Researcher: The target is a bacterial Fe/B12 periplasmic-binding domain-containing protein.

Target sequence: MRILSLAPTQTEILAALGAFDDLVGVSDNCDFPEAVKTLERFGPWAAPDLHRVRSARPDLVCTFGRHQQEVADLLRSHGITVYHSDPATITEALETFRDLAALTHRAAQGERLLGSLEGRLQAVHERAERIRRSKRPRVLRIMHWEPLITVGPGAFQHDVIETAGAENIAADGAAPYFACDPAELARRDPDLIFFCDPALLDRLPADPVWKTTRAVREGRLRVFDCGLTCRSGPRIVDMTEALQKAFLNPPPTP

Starting nanobody, numbered sequentially: EVKLVESGGGLVQPGGSLRLSCAASGSLFSLNEVGWYRQTPGKQRDLVADIFSNGRINYGDSVKGRFTISRDNTKNTVYLQMNSLKPEDTAVYYCYGNIHLVLGYWGQGTQVTVSS

Co-folded model of the target and the binder:
């Protein structure tokens, strides 16, 4: 089978299903697992090289998210089979793993992957039930500093926060991703702030709006790899576990 | 929203040079990828050059050796130095950035015309 994966999320799913040898190419942005570096590049995620995609005569092209919907539609209009996904929750992400397992004839590998991930998620849910019966940690995800962009209902990152047992302080947002007033969010006084830009470790304590928050005063700032926080592949479970551990295990006293 | 505003386009003769600027409303340090694409009527946008937050740079094959991308995070600006311009470089040039391959942003574009 000849597969082109034009998005990092899809590449991670295919590799986890044991379909890596079926990949004839990836986007410029695909970086995990490490073996991805050996694969031919078919252009950036923002504008894949559609002429080269068509010339490769793939059996399946994988695309991801709102931004690549137009790419998916265009490739389909040229008779190419495209799998496109944009999951809003962990459950929907797992469904995409099942879909790709079926499309790639990896049913046995898919059952093993999903069984393992569902078992790990069950343990996460059990710990989260105990957290919800006590005081829930109040958490903020920063996606972009200026303007301040965060996540709300309809983004899988919001579901990661909630599944881990925390309260997303931005859960009142009307969109999956949205700009917000920094002063308003800081007044909500988050217990933990996480992001994938390490520069925020220095920016937040230096900022007069943010320095008084509990998260900053108590050093509960967490940098996670963007591949963990921004992809809805199998490592979404790793991200959920890591976030849950971050508020179950307080940082050492400095 | 992140806003990207291009400037520096114009008319230039073959062999000439132009420098495009893209000003971001906000911090470039959070953008996973920022760069330049170009489009002629009836065609898709093509990568000209991009630069990633980790410093990696890519160029389109037709511009390698002639164009240089750079950025100044203190000015929240991305530059495209275009040398040895050819008539086939005539296009609308768009600044592009994304936040972690989740949110993508395009500028309004600036026209570059290379003709005698």
């Amino acid at each position: 089978m000849r597969i082109l994966s034009l998005a990092p999320t899809q590449t991670e799913i295919l590799a986890a299903l044991g379909a890596f040898d079926d990949l004839v190419g990836v986007s410029d942005n695909c970086d995990f697992p490490e073996a991805v570096k050996t694969l031919e590049r078919f252009g950036p995620w923002a504008a894949p090289d559609l002429h080269r995609v068509r010339s490769a005569r793939p059996d399946l092209v994988c695309t991801f998210g709102r931004h690549q919907q137009e790419v998916a539609d265009l490739l389909r209009s040229h008779g190419i089979t495209v799998y496109h996904s944009d999951p809003a929750t962990i459950t929907e992400a797992l469904e995409t793993f099942r879909d790709l397992a079926a499309l790639t004839h990896r049913a046995a590998q898919g059952e093993r992957l999903l069984g393992s991930l569902e078992g790990r998620l069950q343990a996460v849910h059990e710990r989260a039930e105990r957290i919800r019966r006590s005081k829930r940690p109040r958490v903020l995800r920063i996606m972009h500093w200026e303007p301040l962009i965060t996540v709300g209902p309809g983004a899988f990152q919001h579901d990661v926060i909630e599944t881990a047992g925390a309260e997303n302080i931005a859960a009142d947002g009307a969109a999956p991703y949205f700009a917000c007033d920094p002063a308003e969010l800081a007044r909500r006084d988050p217990d933990l702030i996480f992001f994938c830009d390490p520069a925020l470790l220095d920016r937040l304590p230096a900022d007069p709006v943010w320095k008084t928050t509990r998260a900053v005063r108590e050093g509960r700032l967490r940098v996670f790899d963007c591949g963990l926080t921004c992809r809805s592949g199998p490592r979404i479970v790793d991200m959920t576990e890591a976030l849950q551990k971050a508020f179950l295990n307080p940082p050492p006293t400095p | 929203e992140v806003k990207l505003v291009e400037s520096g386009g114009g008319l230039v003769q073959p062999g000439g040079s132009l420098r495009l600027s893209c000003a971001a409303s906000g911090s470039l340090f959070s953008l996973n990828e920022v760069g330049w694409y170009r489009q002629t009527p009836g065609k898709q946008r093509d990568l000209v050059a991009d630069i990633f937050s980790n410093g990696r740079i890519n160029y389109g094959d037709s511009v390698k050796g002639r164009f240089t991308i750079s950025r100044d995070n203190t000015k929240n600006t991305v530059y495209l130095q275009m040398n040895s311009l050819k008539p086939e470089d005539t296009a609308v040039y768009y600044c592009y950035g994304n936040i972690h391959l989740v949110l993508g942003y395009w500028g309004q574009g600036t026209q570059v015309t290379v003709s005698s």

All structures and outcomes here are computed predictions, not laboratory measurements.

In the first trial, does the binder's Phe29 to Trp variant retain less affinity than the starting design?

Modeller: Yes, it is predicted to retain less. Phe29, in CDR1, rests against the target's Trp145, Asp197, Ala199, Leu200 and Arg203, whereas tryptophan finds no lasting contact. The larger ring probably does not fit this patch, so the starting design remains the incumbent.

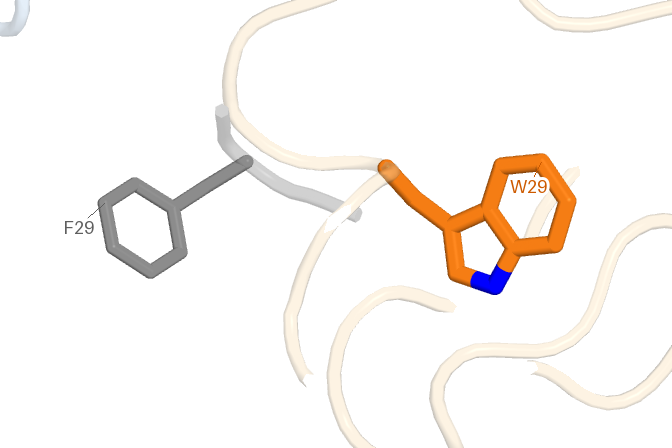
Phe29 to Trp, with the old binder laid onto the new pose, has the old side chain in gray and the new in orange, while target residues, blue in close-ups, are too distant to appear. Here and below, any dashes link polar atoms that lie close in one sampled model; a bond that most other predictions lack is treated as absent in the text.

Researcher: What happens to binding with Val102 to Ile in CDR3?

Modeller: It is predicted to improve. Isoleucine keeps valine's contacts with the target's Met143 and Tyr177 and also reaches Phe156 and Cys230. The extra carbon seems to fill a hydrophobic space more fully. This variant becomes the incumbent.

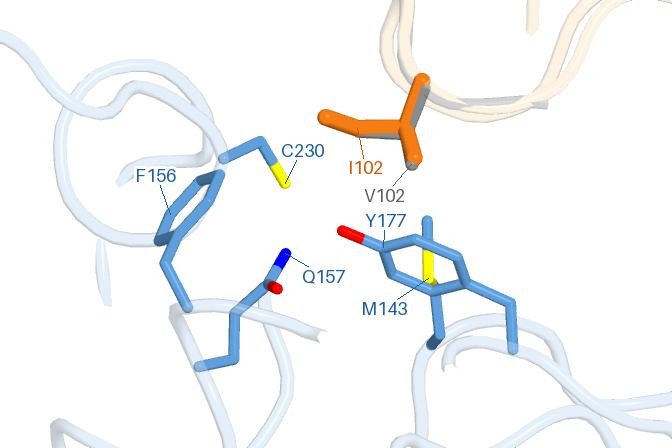
Val102 to Ile, with target Met143, Phe156, Gln157, Tyr177 and Cys230.

Researcher: Is Arg56 to Trp, in CDR2, a gain or a loss?

Modeller: A predicted loss, so Arg56 stays. Arginine only grazes the target's Asp28, and tryptophan only grazes its Lys37. A large aromatic group may gain little burial at this polar edge, though such faint contacts do not really explain the result.

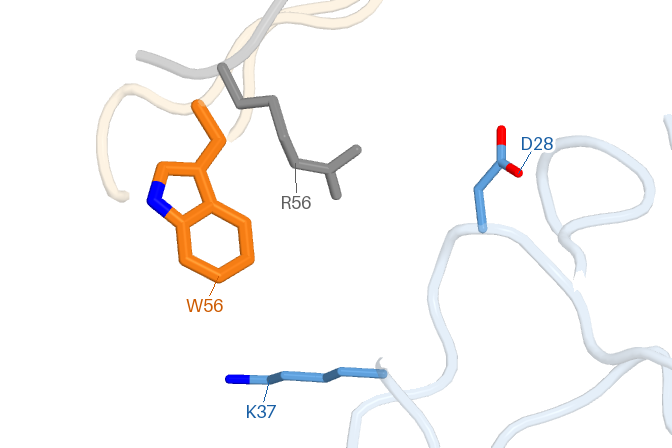
Arg56 to Trp, with target Asp28 and Lys37.

Researcher: What does Glu33 to Thr, in CDR1, do to the strength of the complex?

Modeller: Nothing notable in the prediction. Glutamate hydrogen-bonds to the target's Asn29, while the shorter threonine makes no consistent contact. That bond apparently adds little, perhaps because water serves either partner about as well. The incumbent stands.

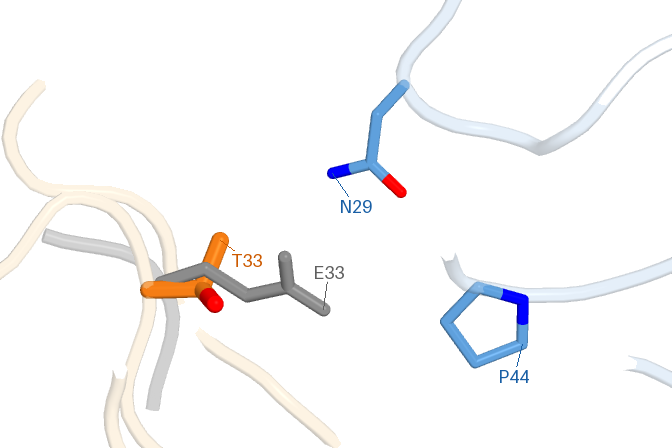
Glu33 to Thr, with target Asn29 and Pro44.

Researcher: Asn32 to Ser together with Glu33 to Arg, both in CDR1: keep or toss?

Modeller: Toss; predicted binding worsens greatly. In the incumbent, Asn32 brushes the target's His144 and Glu33 bonds to its Asn29. The variant cannot be placed reliably on the target. A long, positive arginine could be hard to accommodate, but neither mutation can be blamed alone.

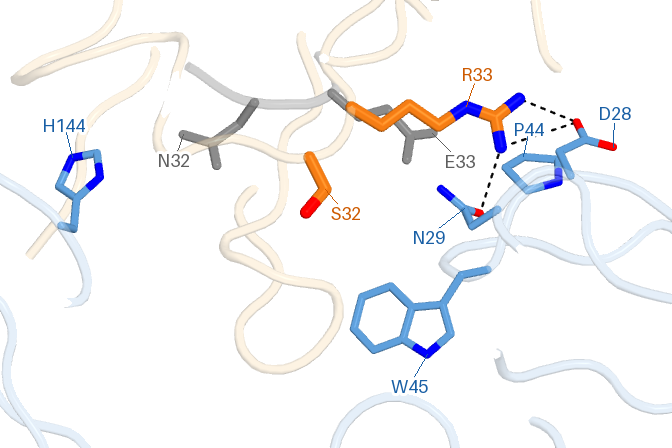
Asn32 to Ser and Glu33 to Arg, with target Asp28, Asn29, Pro44, Trp45 and His144.

Researcher: Does Arg56 to Asn, in CDR2, raise, lower or preserve binding?

Modeller: It preserves modelled binding. The glancing contact with the target's Asp28 disappears, and the binder's Phe29 regains contact with target Trp145. Arginine's charge looks dispensable, which suggests the earlier loss comes from introducing tryptophan. With no gain, Arg56 stays.

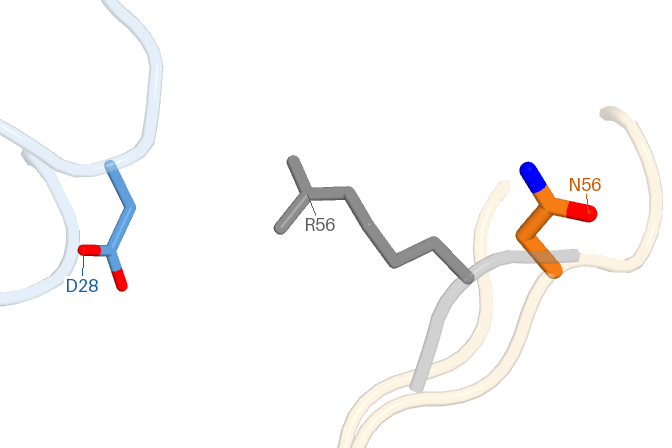
Arg56 to Asn, with target Asp28.

Researcher: With Gly104 to Lys in CDR3, does the binder retain less affinity than the incumbent?

Modeller: Yes, far less is predicted. Glycine lies just within reach of the target's His67, and the lysine variant has no dependable pose. The loop may need glycine's backbone freedom, or there may be no room for a long side chain. Gly104 is kept.

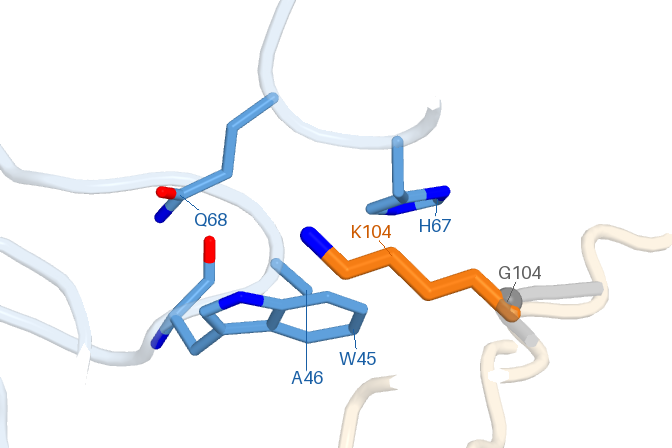
Gly104 to Lys, laid onto the earlier design's pose, with target Trp45, Ala46, His67 and Gln68.

Researcher: What happens if we go with Leu101 to Thr in CDR3?

Modeller: Predicted binding is roughly unchanged. Threonine meets the same target residues as leucine: Pro8, Asn29 and Trp45. Meanwhile, hydrogen bonding to the backbone of target Glu146 shifts from the binder's Ser27 to its Ser25 and Gly26. A smaller, more polar residue seems acceptable at 101, but leucine carries forward.

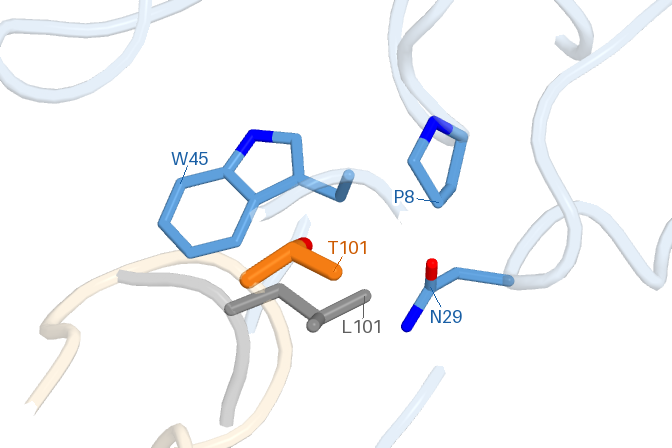
Leu101 to Thr, with target Pro8, Asn29 and Trp45.

Researcher: In your view, is Asn98 to Asp, also in CDR3, a gain or a loss?

Modeller: A computed gain, making this the incumbent. Asparagine lies against the target's Trp45, which aspartate only skims, so the local contact does not explain it. Elsewhere, the binder's Val2 recovers target His144 and its Phe29 recovers target Trp145 and Asp197, while its Leu103 leaves target Met143. The new charge may subtly change how the loops sit.

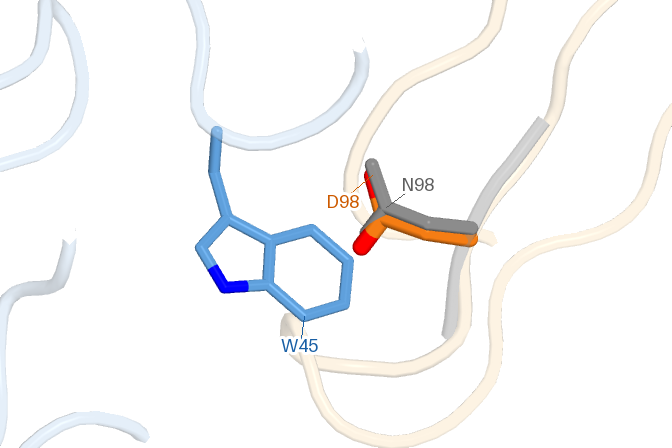
Asn98 to Asp, with target Trp45.

Researcher: What do Leu28 to Ile in CDR1 and His100 to Gly in CDR3 together do to the complex?

Modeller: Nothing notable to its predicted strength, so neither is adopted. Neither residue at binder position 28 engages the target steadily. His100 hydrogen-bonds to the backbone of target Met143 and sits against Cys196, Cys226 and Cys230, whereas glycine just brushes Cys230. New framework contacts, Gln44 with target Asp49 and Trp106 with target Ala46, may compensate, or histidine may contribute less than its contacts suggest.

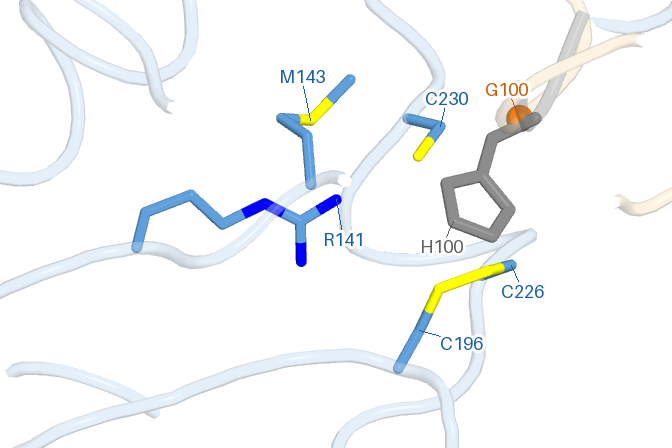
His100 to Gly, with target Arg141, Met143, Cys196, Cys226 and Cys230.

Researcher: Does pairing Glu33 to Ile in CDR1 with Asn58 to Asp in CDR2 raise, lower or preserve binding?

Modeller: It raises predicted binding, and both enter the incumbent. By now Glu33 only grazes the target's Asn29, as does isoleucine. Asn58 has no stable contact, and Asp58 sits near the target's Asp28, where like charges should repel. Neither local change explains the gain, and neither mutation can take sole credit. The benefit may come through new hydrogen bonds from the binder's Ser27 to target Glu146 and its Ser30 to target His144.

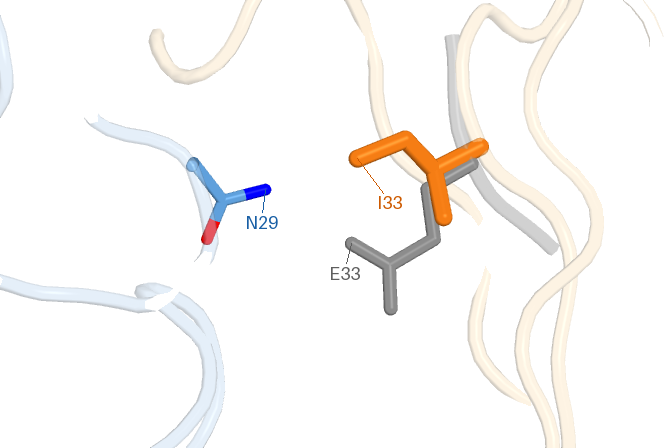
Glu33 to Ile, with target Asn29.

Researcher: Leu101 to Asp in CDR3: keep or toss?

Modeller: Toss; binding is predicted to be much weaker. Aspartate still meets the target's Pro8 and Trp45 and even forms a salt bridge with Arg231, but it loses Asn29. The binder's Ser27 also lets go of target Trp145 and Glu146. Since threonine is tolerated, the likely problem is charge: stripping water from a carboxylate can cost more than a salt bridge repays.

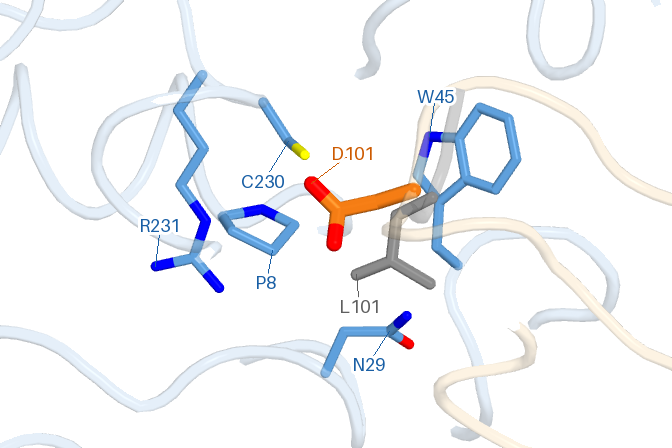
Leu101 to Asp, with target Pro8, Asn29, Trp45, Cys230 and Arg231.

Researcher: With Tyr96 to His and Ile102 to Val, both in CDR3, does the binder retain less affinity?

Modeller: Yes, less is expected, and the incumbent stands. Histidine keeps tyrosine's contact with the target's Ala46, valine gives up target Phe156, and the binder's Ser30 loses its hydrogen bonds to target His144. The earlier trial at 102 makes valine a plausible contributor, but histidine's share is unknown.

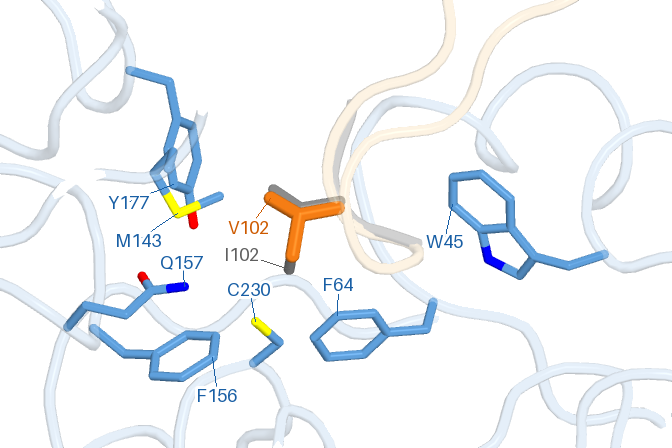
Ile102 to Val, with target residues including Met143, Phe156, Tyr177 and Cys230.

Researcher: What happens to binding with Ile33 to Phe in CDR1?

Modeller: It gets far weaker in the prediction, so Ile33 stays. Like isoleucine, phenylalanine skims the target's Asn29, and it adds a faint touch on Pro44. The binder's Asp50 comes near the like-charged target Asp28, while its Ser27 loses contact with target Trp145 and a hydrogen bond to Glu146. The ring may push the binder into a poorer fit, despite some new packing elsewhere.

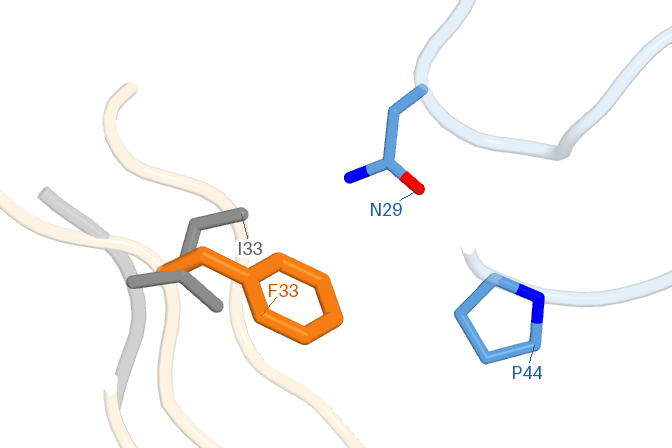
Ile33 to Phe, with target Asn29 and Pro44.

Researcher: Does Leu101 to Asn, in CDR3, raise, lower or preserve binding?

Modeller: It preserves predicted binding, and Leu101 stays. Asparagine keeps the target's Asn29 and Trp45 but loses Pro8, and the binder's Ser30 stops hydrogen-bonding to target His144, so those bonds appear not to be essential. Asparagine is close to aspartate in size but neutral, which supports charge as the reason for aspartate's penalty.

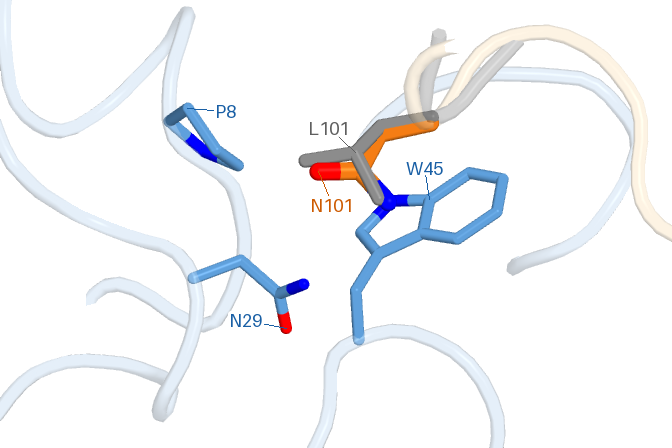
Leu101 to Asn, with target Pro8, Asn29 and Trp45.

Researcher: Which design is best overall?

Modeller: The one carrying Glu33 to Ile, Asn58 to Asp, Asn98 to Asp and Val102 to Ile. It is predicted to bind far better than the start, with a confidently modelled interface.

Final sequence: EVKLVESGGGLVQPGGSLRLSCAASGSLFSLNIVGWYRQTPGKQRDLVADIFSNGRIDYGDSVKGRFTISRDNTKNTVYLQMNSLKPEDTAVYYCYGDIHLILGYWGQGTQVTVSS

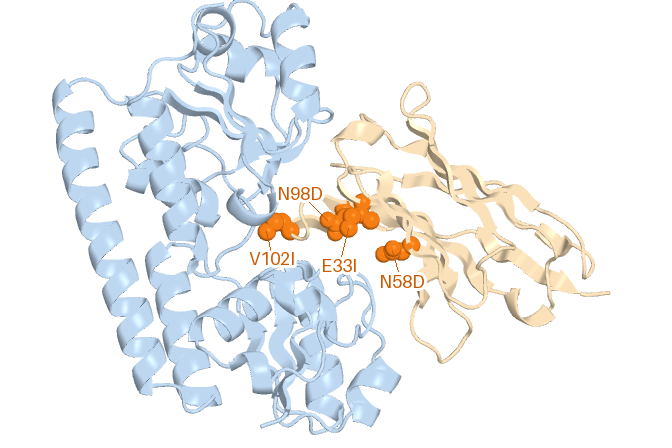
The whole final complex, with the target pale blue, the binder pale orange and the side chains that differ from the start as orange spheres.

Researcher: What does this target want from a binder?

Modeller: The predictions favor hydrophobic side chains of well-matched size. In CDR3, Ile102 fits among the target's Met143, Phe156, Tyr177 and Cys230, supported by the binder's Ile99 and Leu103. In CDR1, phenylalanine is preferred to tryptophan at 29, while Ser27 and Ser30 hydrogen-bond along the target's His144 to Glu146. Framework Tyr37, Gln44, Leu47 and Trp106 cover the target's stretch from Pro44 to Leu50, though no trial varies them.

They also favor a binder with Asp98, Gly104, and Ile33 paired with Asp58. Position 101 accepts neutral leucine, threonine or asparagine, and His100 appears replaceable, at least alongside Ile28. The predictions argue against aspartate at 101, lysine at 104, phenylalanine at 33, tryptophan at 56, and the pairings of Ser32 with Arg33 and His96 with Val102.